The target is a DUF2441 domain-containing protein from Enterobacteriaceae: MRYVASIGHETAKHFCTYVRELIWESVRTSEFPELPSRQKCIWLTKGEDNLHYWIERLGRPAEQITVFKVLPDGRMHTTSETHLSGDAESYLESVEKSRRYWRGEIDNPLHQEILFEGTMLVESKVSI

The starting design is a 64-residue minibinder: MRIRATRDELAALVDEMPDDDDLDAVYAVVALVRTPDGRPVLPAGPPIRVSDDGTYYDPPPPAR

Here is the predicted structure of the unmutated complex.
Amino acid sequence: MRYVASIGHETAKHFCTYVRELIWESVRTSEFPELPSRQKCIWLTKGEDNLHYWIERLGRPAEQITVFKVLPDGRMHTTSETHLSGDAESYLESVEKSRRYWRGEIDNPLHQEILFEGTMLVESKVSI
Amino acid sequence: MRIRATRDELAALVDEMPDDDDLDAVYAVVALVRTPDGRPVLPAGPPIRVSDDGTYYDPPPPAR
């Protein structure tokens, strides 16, 4: 029972995340094709407060985190993580959330995320 | 020194880049681990941005 319930929960969360990402990529290709794909991009941070927010958000041991200072050269999209959801939702709700995400709607710049596709001039590492 | 890199080339630069303390710039934050011989590589498992509650995304899992 515990084994089956634990696997069922993890599997459902995985599928919900997977389905969301498929819906959101479909909306991007149909309505926002000029924007970077979440499936191919790297995420960037800008400024000290946003950098520290995302380091904390990742929750990895400090020895696993490397921070590169970069000059990006490519396609960039600034938006907010607040549009993401782990909860099951209707298809239409997911599409509507994705449109807000692709329009770059941000309520709190501290929590912004930056999608990037292209090359970077890597200048240095930042000690954390 | 500046080195042009794509996303997939960043791990190789960990030991080549000088340290810096400039905190008013653009940064790429990468999770990396070291092999027993000290070489930096991507960690096993999910990518560096993981969301368990859907407020923070992760890429689709690799095909099995």
């Amino acid at each position: 029972m515990r084994y089956v319930a634990s696997i069922g929960h993890e599997t459902a969360k995985h599928f919900c995340t997977y389905v969301r990402e498929l819906i959101w990529e479909s909306v991007r290709t149909s309505e926002f094709p000029e924007l970077p794909s979440r499936q191919k991009c790297i995420w960037l941070t800008k400024g000290e407060d946003n950098l520290h927010y995302w380091i904390e958000r990742l929750g990895r041991p400090a020895e696993q985190i490397t921070v590169f200072k970069v000059l990006p050269d490519g396609r960039m999209h600034t938006t907010s993580e607040t549009h993401l959801s782990g909860d099951a939702e209707s298809y239409l709700e997911s599409v509507e959330k994705s449109r807000r995400y692709w329009r770059g709607e941000i309520d709190n710049p501290l929590h912004q995320e930056i999608l990037f596709e292209g090359t970077m001039l890597v200048e240095s590492k930042v000690s954390i | 020194m500046r080195i042009r890199a794509t996303r997939d080339e960043l791990a190789a630069l960990v030991d080549e880049m000088p340290d810096d303390d400039d905190l008013d710039a653009v940064y790429a934050v990468v999770a990396l681990v070291r092999t027993p011989d000290g070489r930096p590589v991507l960690p096993a498992g999910p990518p560096i941005r993981v969301s368990d509650d859907g407020t923070y995304y992760d890429p689709p899992p690799p095909a099995r």

The site is built mainly from target strands, around Ile42 to Lys46, Ile65 to Asp73 and Thr119 to Lys125, with a helix carrying Leu51, Trp54 and Leu58 alongside. The binder's first strand pairs with the backbone of target Met120 and Val122, its second with that of Thr66 and Phe68, and its first helix covers a hydrophobic patch around target Phe68. All structures and outcomes here are computed predictions, plausible but not verified by experiment.

Round 1 tries p.Arg7Val, and predicted binding is essentially unchanged. In the binder's first helix, valine keeps the contact with target Ile42 but gives up arginine's hydrogen bond to the target Cys41 backbone. That bond appears dispensable, and the starting design remains the running best.

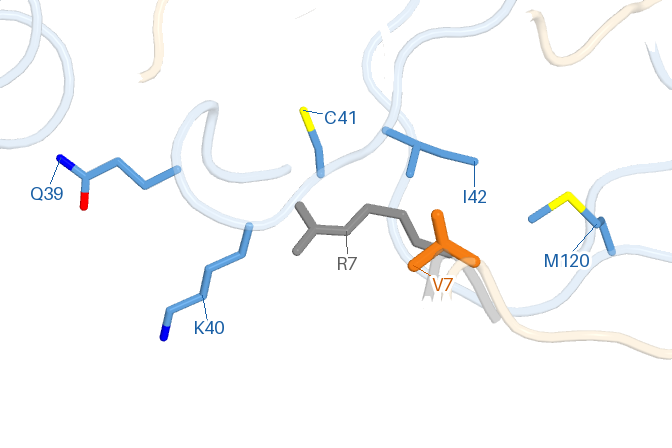
The p.Arg7Val edit, with the old side chain gray, the new one orange and target residues, including Cys41 and Ile42, blue. The close-ups each come from a single predicted structure, whose polar contacts are dashed; the description keeps to bonds found in a majority of the models.

In round 2, p.Val29Ala is predicted to strengthen binding and is kept. This second-strand residue trades side-chain contact with target Val67 for a backbone hydrogen bond to target Phe68. The binder shifts, rearranging the contacts of its preceding loop, so the smaller side chain may let the strand settle more favorably.

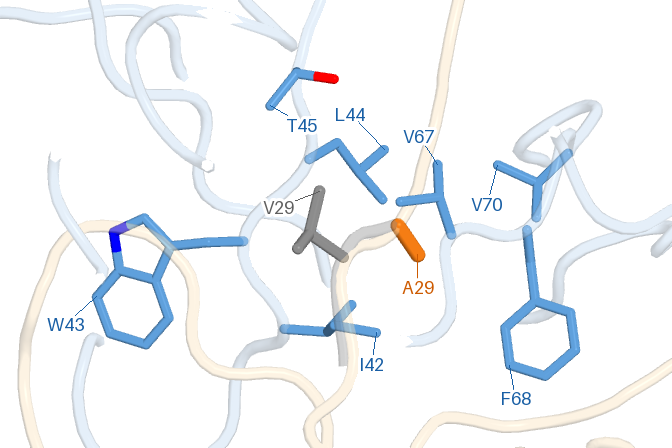
The p.Val29Ala edit among target Leu44, Val67, Phe68 and Val70.

With p.Met17Ile in round 3, predicted binding is weaker, and methionine stays. It reaches from a binder loop across target Phe68 and Val122 to Lys125. The isoleucine variant cannot be placed reliably, so it is only an inference that a shorter, branched side chain fails to span this surface.

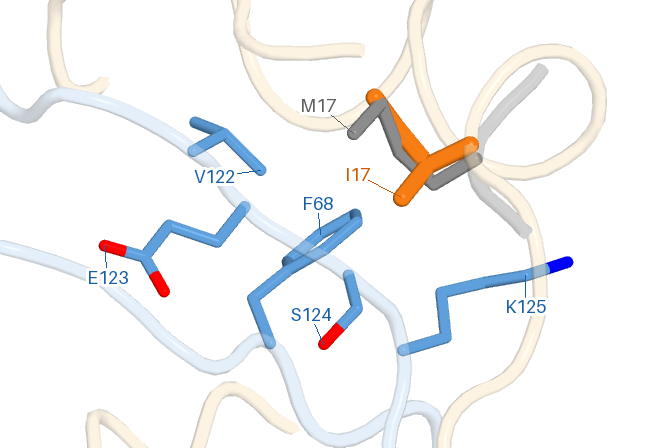
The p.Met17Ile edit beside target Phe68 and Val122 to Lys125.

Round 4, p.Asp20Glu + p.Thr55Lys, is predicted to bind far worse and is discarded. Binder Asp20 makes a salt bridge to target Lys69 and hydrogen bonds to Ser124 and the Lys125 backbone, while binder Thr55, in another loop, only grazes target His14. Lengthening Asp20 is the likelier culprit, but the edits are not separated and the variant has no trustworthy pose.

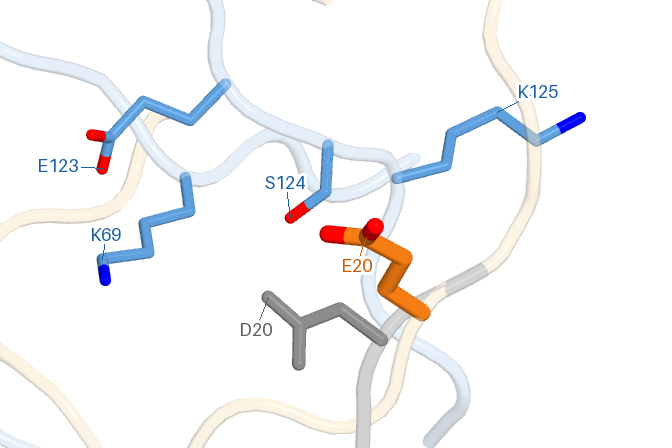
The p.Asp20Glu edit with target Lys69, Ser124 and Lys125.

Round 5 brings p.Ile3Trp + p.Ala29Leu, which is predicted to weaken binding and is dropped. Both strand positions keep their backbone hydrogen bonds, and leucine adds contacts with target Ile42, Leu44 and Phe68. The result fits a preference for a small residue at binder position 29, although the tryptophan could equally be responsible.

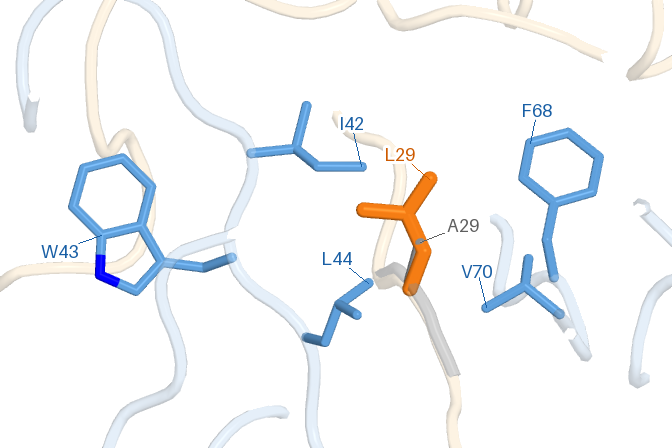
The p.Ala29Leu edit near target Ile42, Leu44 and Phe68.

In round 6, p.Ala31Ile + p.Ala63Tyr is predicted to bind better and becomes the running best. Binder Ala31, in the second strand, offers a backbone hydrogen bond to target Thr66; isoleucine instead reaches Leu51, Trp54 and Leu58 on the target helix. Covering that hydrophobic face plausibly explains the gain, since binder position 63 has no lasting contact either way, but neither edit is tested alone.

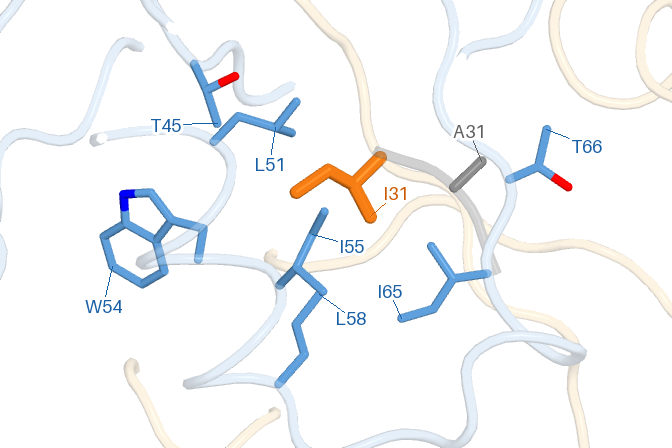
The p.Ala31Ile edit with target Leu51, Trp54 and Leu58.

Round 7 tests p.Ile3Arg + p.Pro62Ala; predicted binding is weaker, and neither is kept. Binder position 3 retains its backbone bond to target Val122, and position 62 has no steady partner. Despite some gains elsewhere, binder Arg2 and Arg4 lose their salt bridges to target Glu123 and Asp73, perhaps because a third consecutive arginine unsettles its neighbors.

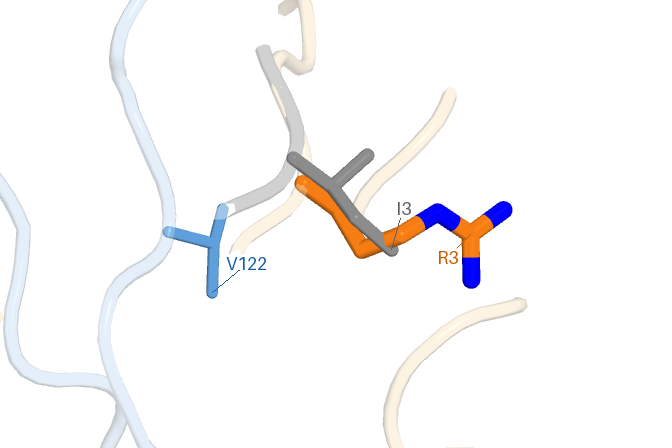
The p.Ile3Arg edit beside target Val122.

In round 8, p.Arg64Ser leaves predicted binding about the same and is not adopted. Neither side chain engages the target steadily from the binder's C-terminus.

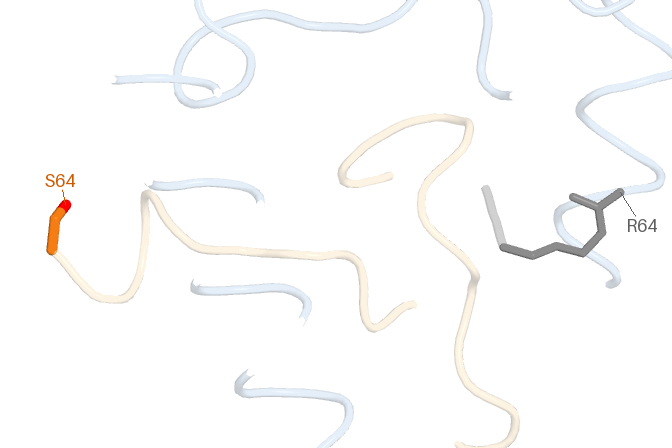
The p.Arg64Ser edit, with the old binder laid onto the new pose and no target residue close enough to draw.

The round 9 pair, p.Leu10Met + p.Pro46Trp, is predicted to bind worse and is set aside. In the binder helix, methionine keeps leucine's contacts with target Phe68 and Met120 and adds Val122. The loop tryptophan meets target Thr17, Tyr18 and Glu21, whereas proline rests on Trp43. Binder Asp20 also loses its salt bridge to target Lys69, but the contacts do not show which edit is costly.

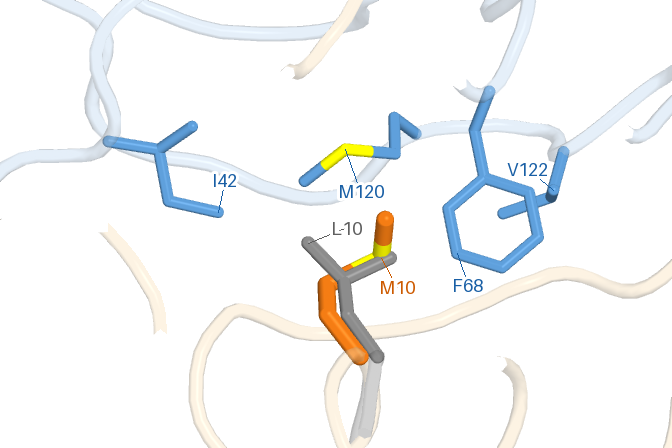
The p.Leu10Met edit among target Phe68, Met120 and Val122.

Round 10 makes p.Asp19Val, and predicted binding is stronger, so it carries forward. A salt bridge to target Lys125 gives way to packing against that lysine, whose long aliphatic stem can suit valine. The pose shifts: binder Asp21 gains hydrogen bonds to target Ser127 and binder Leu23 meets target Lys69, while binder Asp20 loses its side-chain bonds. The benefit may come from reseating the whole loop.

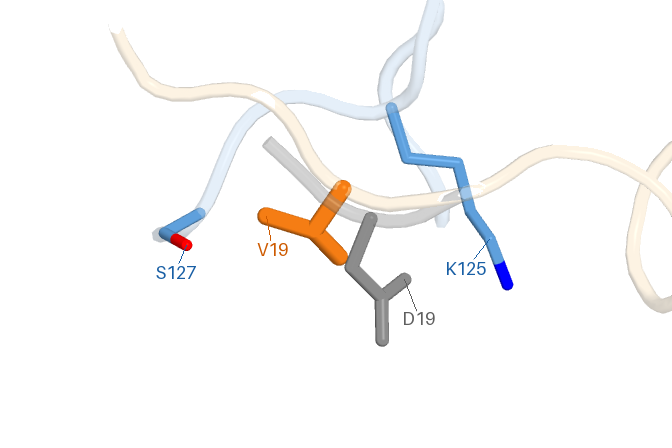
The p.Asp19Val edit with target Lys125 and Ser127.

In round 11, p.Arg2His makes no appreciable difference to predicted binding, and arginine stays. Near the binder's N-terminus, histidine still touches target Glu123 and adds Leu121, possibly offsetting the lost salt bridges to target Glu123 and, from binder Arg4, to Asp73.

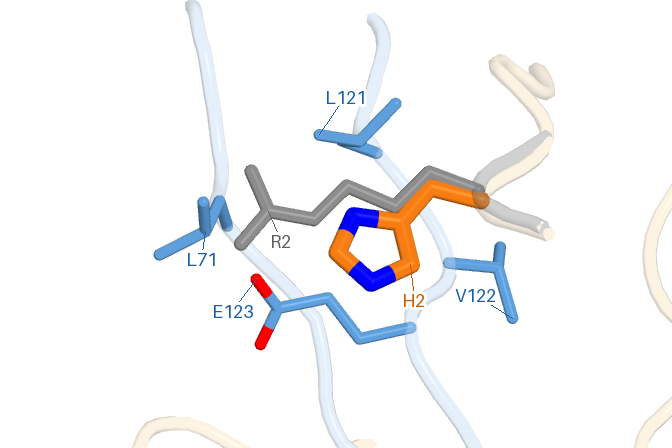
The p.Arg2His edit near target Leu121 and Glu123.

Round 12, p.Leu32Val, is predicted to weaken binding and is dropped. Both residues bond to the target Thr66 backbone from the second strand and lean on target Phe68. These contacts do not explain the loss, though leucine's longer reach may cover the ring more fully.

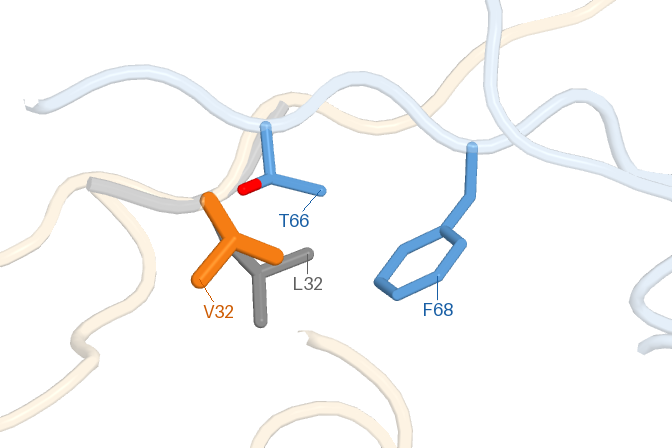
The p.Leu32Val edit beside target Thr66 and Phe68.

With p.Ile3Lys + p.Val26Asp in round 13, the design is predicted to bind better, and both edits join the running best. Binder position 3 keeps its backbone bond to target Val122, and loop position 26 still lies against target Lys46. An aspartate beside that lysine may be electrostatically favorable, but no salt bridge appears, and the credit cannot be assigned.

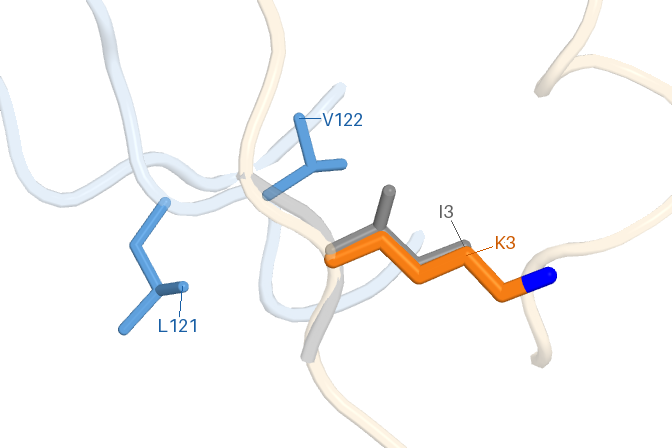
The p.Ile3Lys edit with target Leu121 and Val122.

Round 14 tries p.Ala25Ser, with predicted binding about level, so alanine remains. Either loop residue only brushes target Gly47 and Glu48, apparently leaving the hydroxyl little to do.

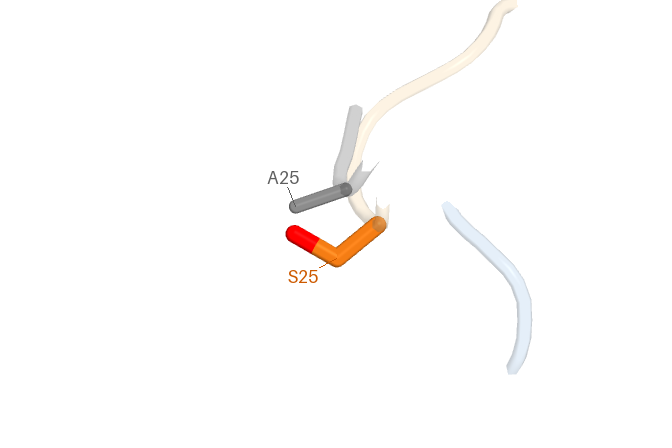
The p.Ala25Ser edit, with no target residue near enough to draw.

In round 15, p.Arg64Leu is predicted to bind about as well as the running best and is not kept. Like arginine and serine, leucine finds no stable partner from the binder's tail.

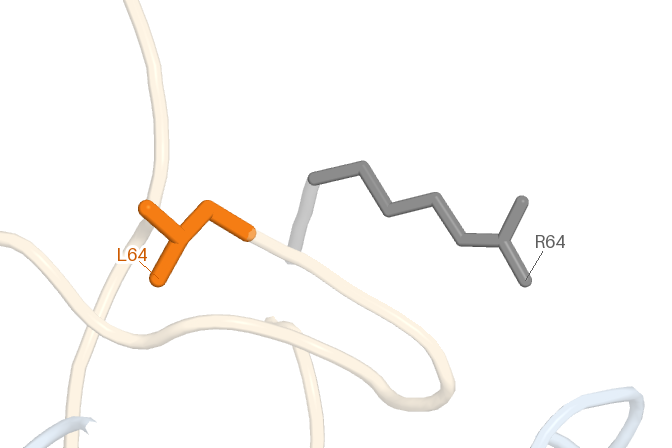
The p.Arg64Leu edit, with the old binder superposed on the new pose and no target residue in drawing range.

Round 16 combines p.Met17Arg + p.Leu23Pro, and predicted binding is far weaker, so both are rejected. Arginine keeps contact with target Phe68, Val122 and Ser124 but loses Glu123, and brings a charge to a largely hydrophobic patch. Proline gives up leucine's packing against target Lys69 and scarcely reaches Val126, and it may also distort the binder loop. Either edit could account for the loss.

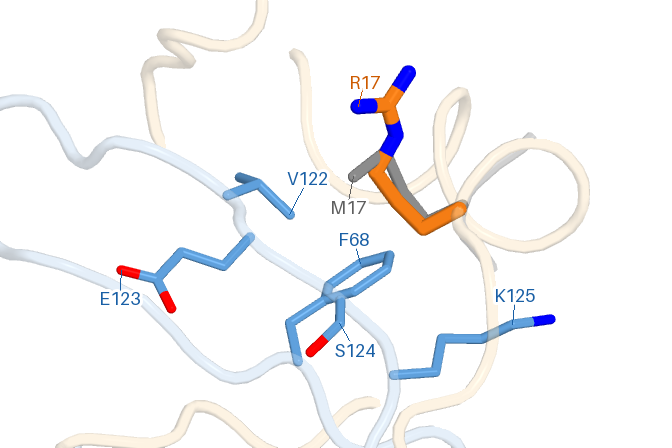
The p.Met17Arg edit among target Phe68, Val122 and Ser124.

The best design overall comes from round 13 and carries p.Ile3Lys + p.Asp19Val + p.Val26Asp + p.Val29Ala + p.Ala31Ile + p.Ala63Tyr. It is predicted to bind far better than the start, with a confidently modelled interface.

Its sequence is: MRKRATRDELAALVDEMPVDDDLDADYAAVILVRTPDGRPVLPAGPPIRVSDDGTYYDPPPPYR

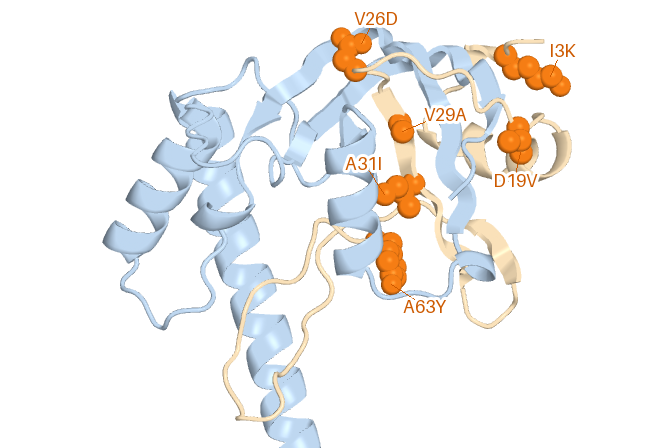
The final complex, with the target pale blue, the binder pale orange and side chains that differ from the start as orange spheres.

Against this target, the predictions favor a binder that pairs with exposed strand backbone, here through binder positions 3, 5 and most of 27 to 34, and covers the patch of target Phe68, Met120 and Val122 with hydrophobic side chains. Binder Leu10, Leu13, Met17 and Leu32 supply much of that cover, with methionine preferred to isoleucine at 17 and leucine to valine at 32. They also favor a small residue at binder position 29, valine at 19 against target Lys125 and, less certainly, isoleucine at 31 against the target helix and Lys3 together with Asp26.

The edits tried at binder positions 2, 7, 25 and 64 make little predicted difference. On the evidence of paired edits only, the predictions argue against bulk at binder position 29, a longer acid at 20, a charge at 17 and proline at 23.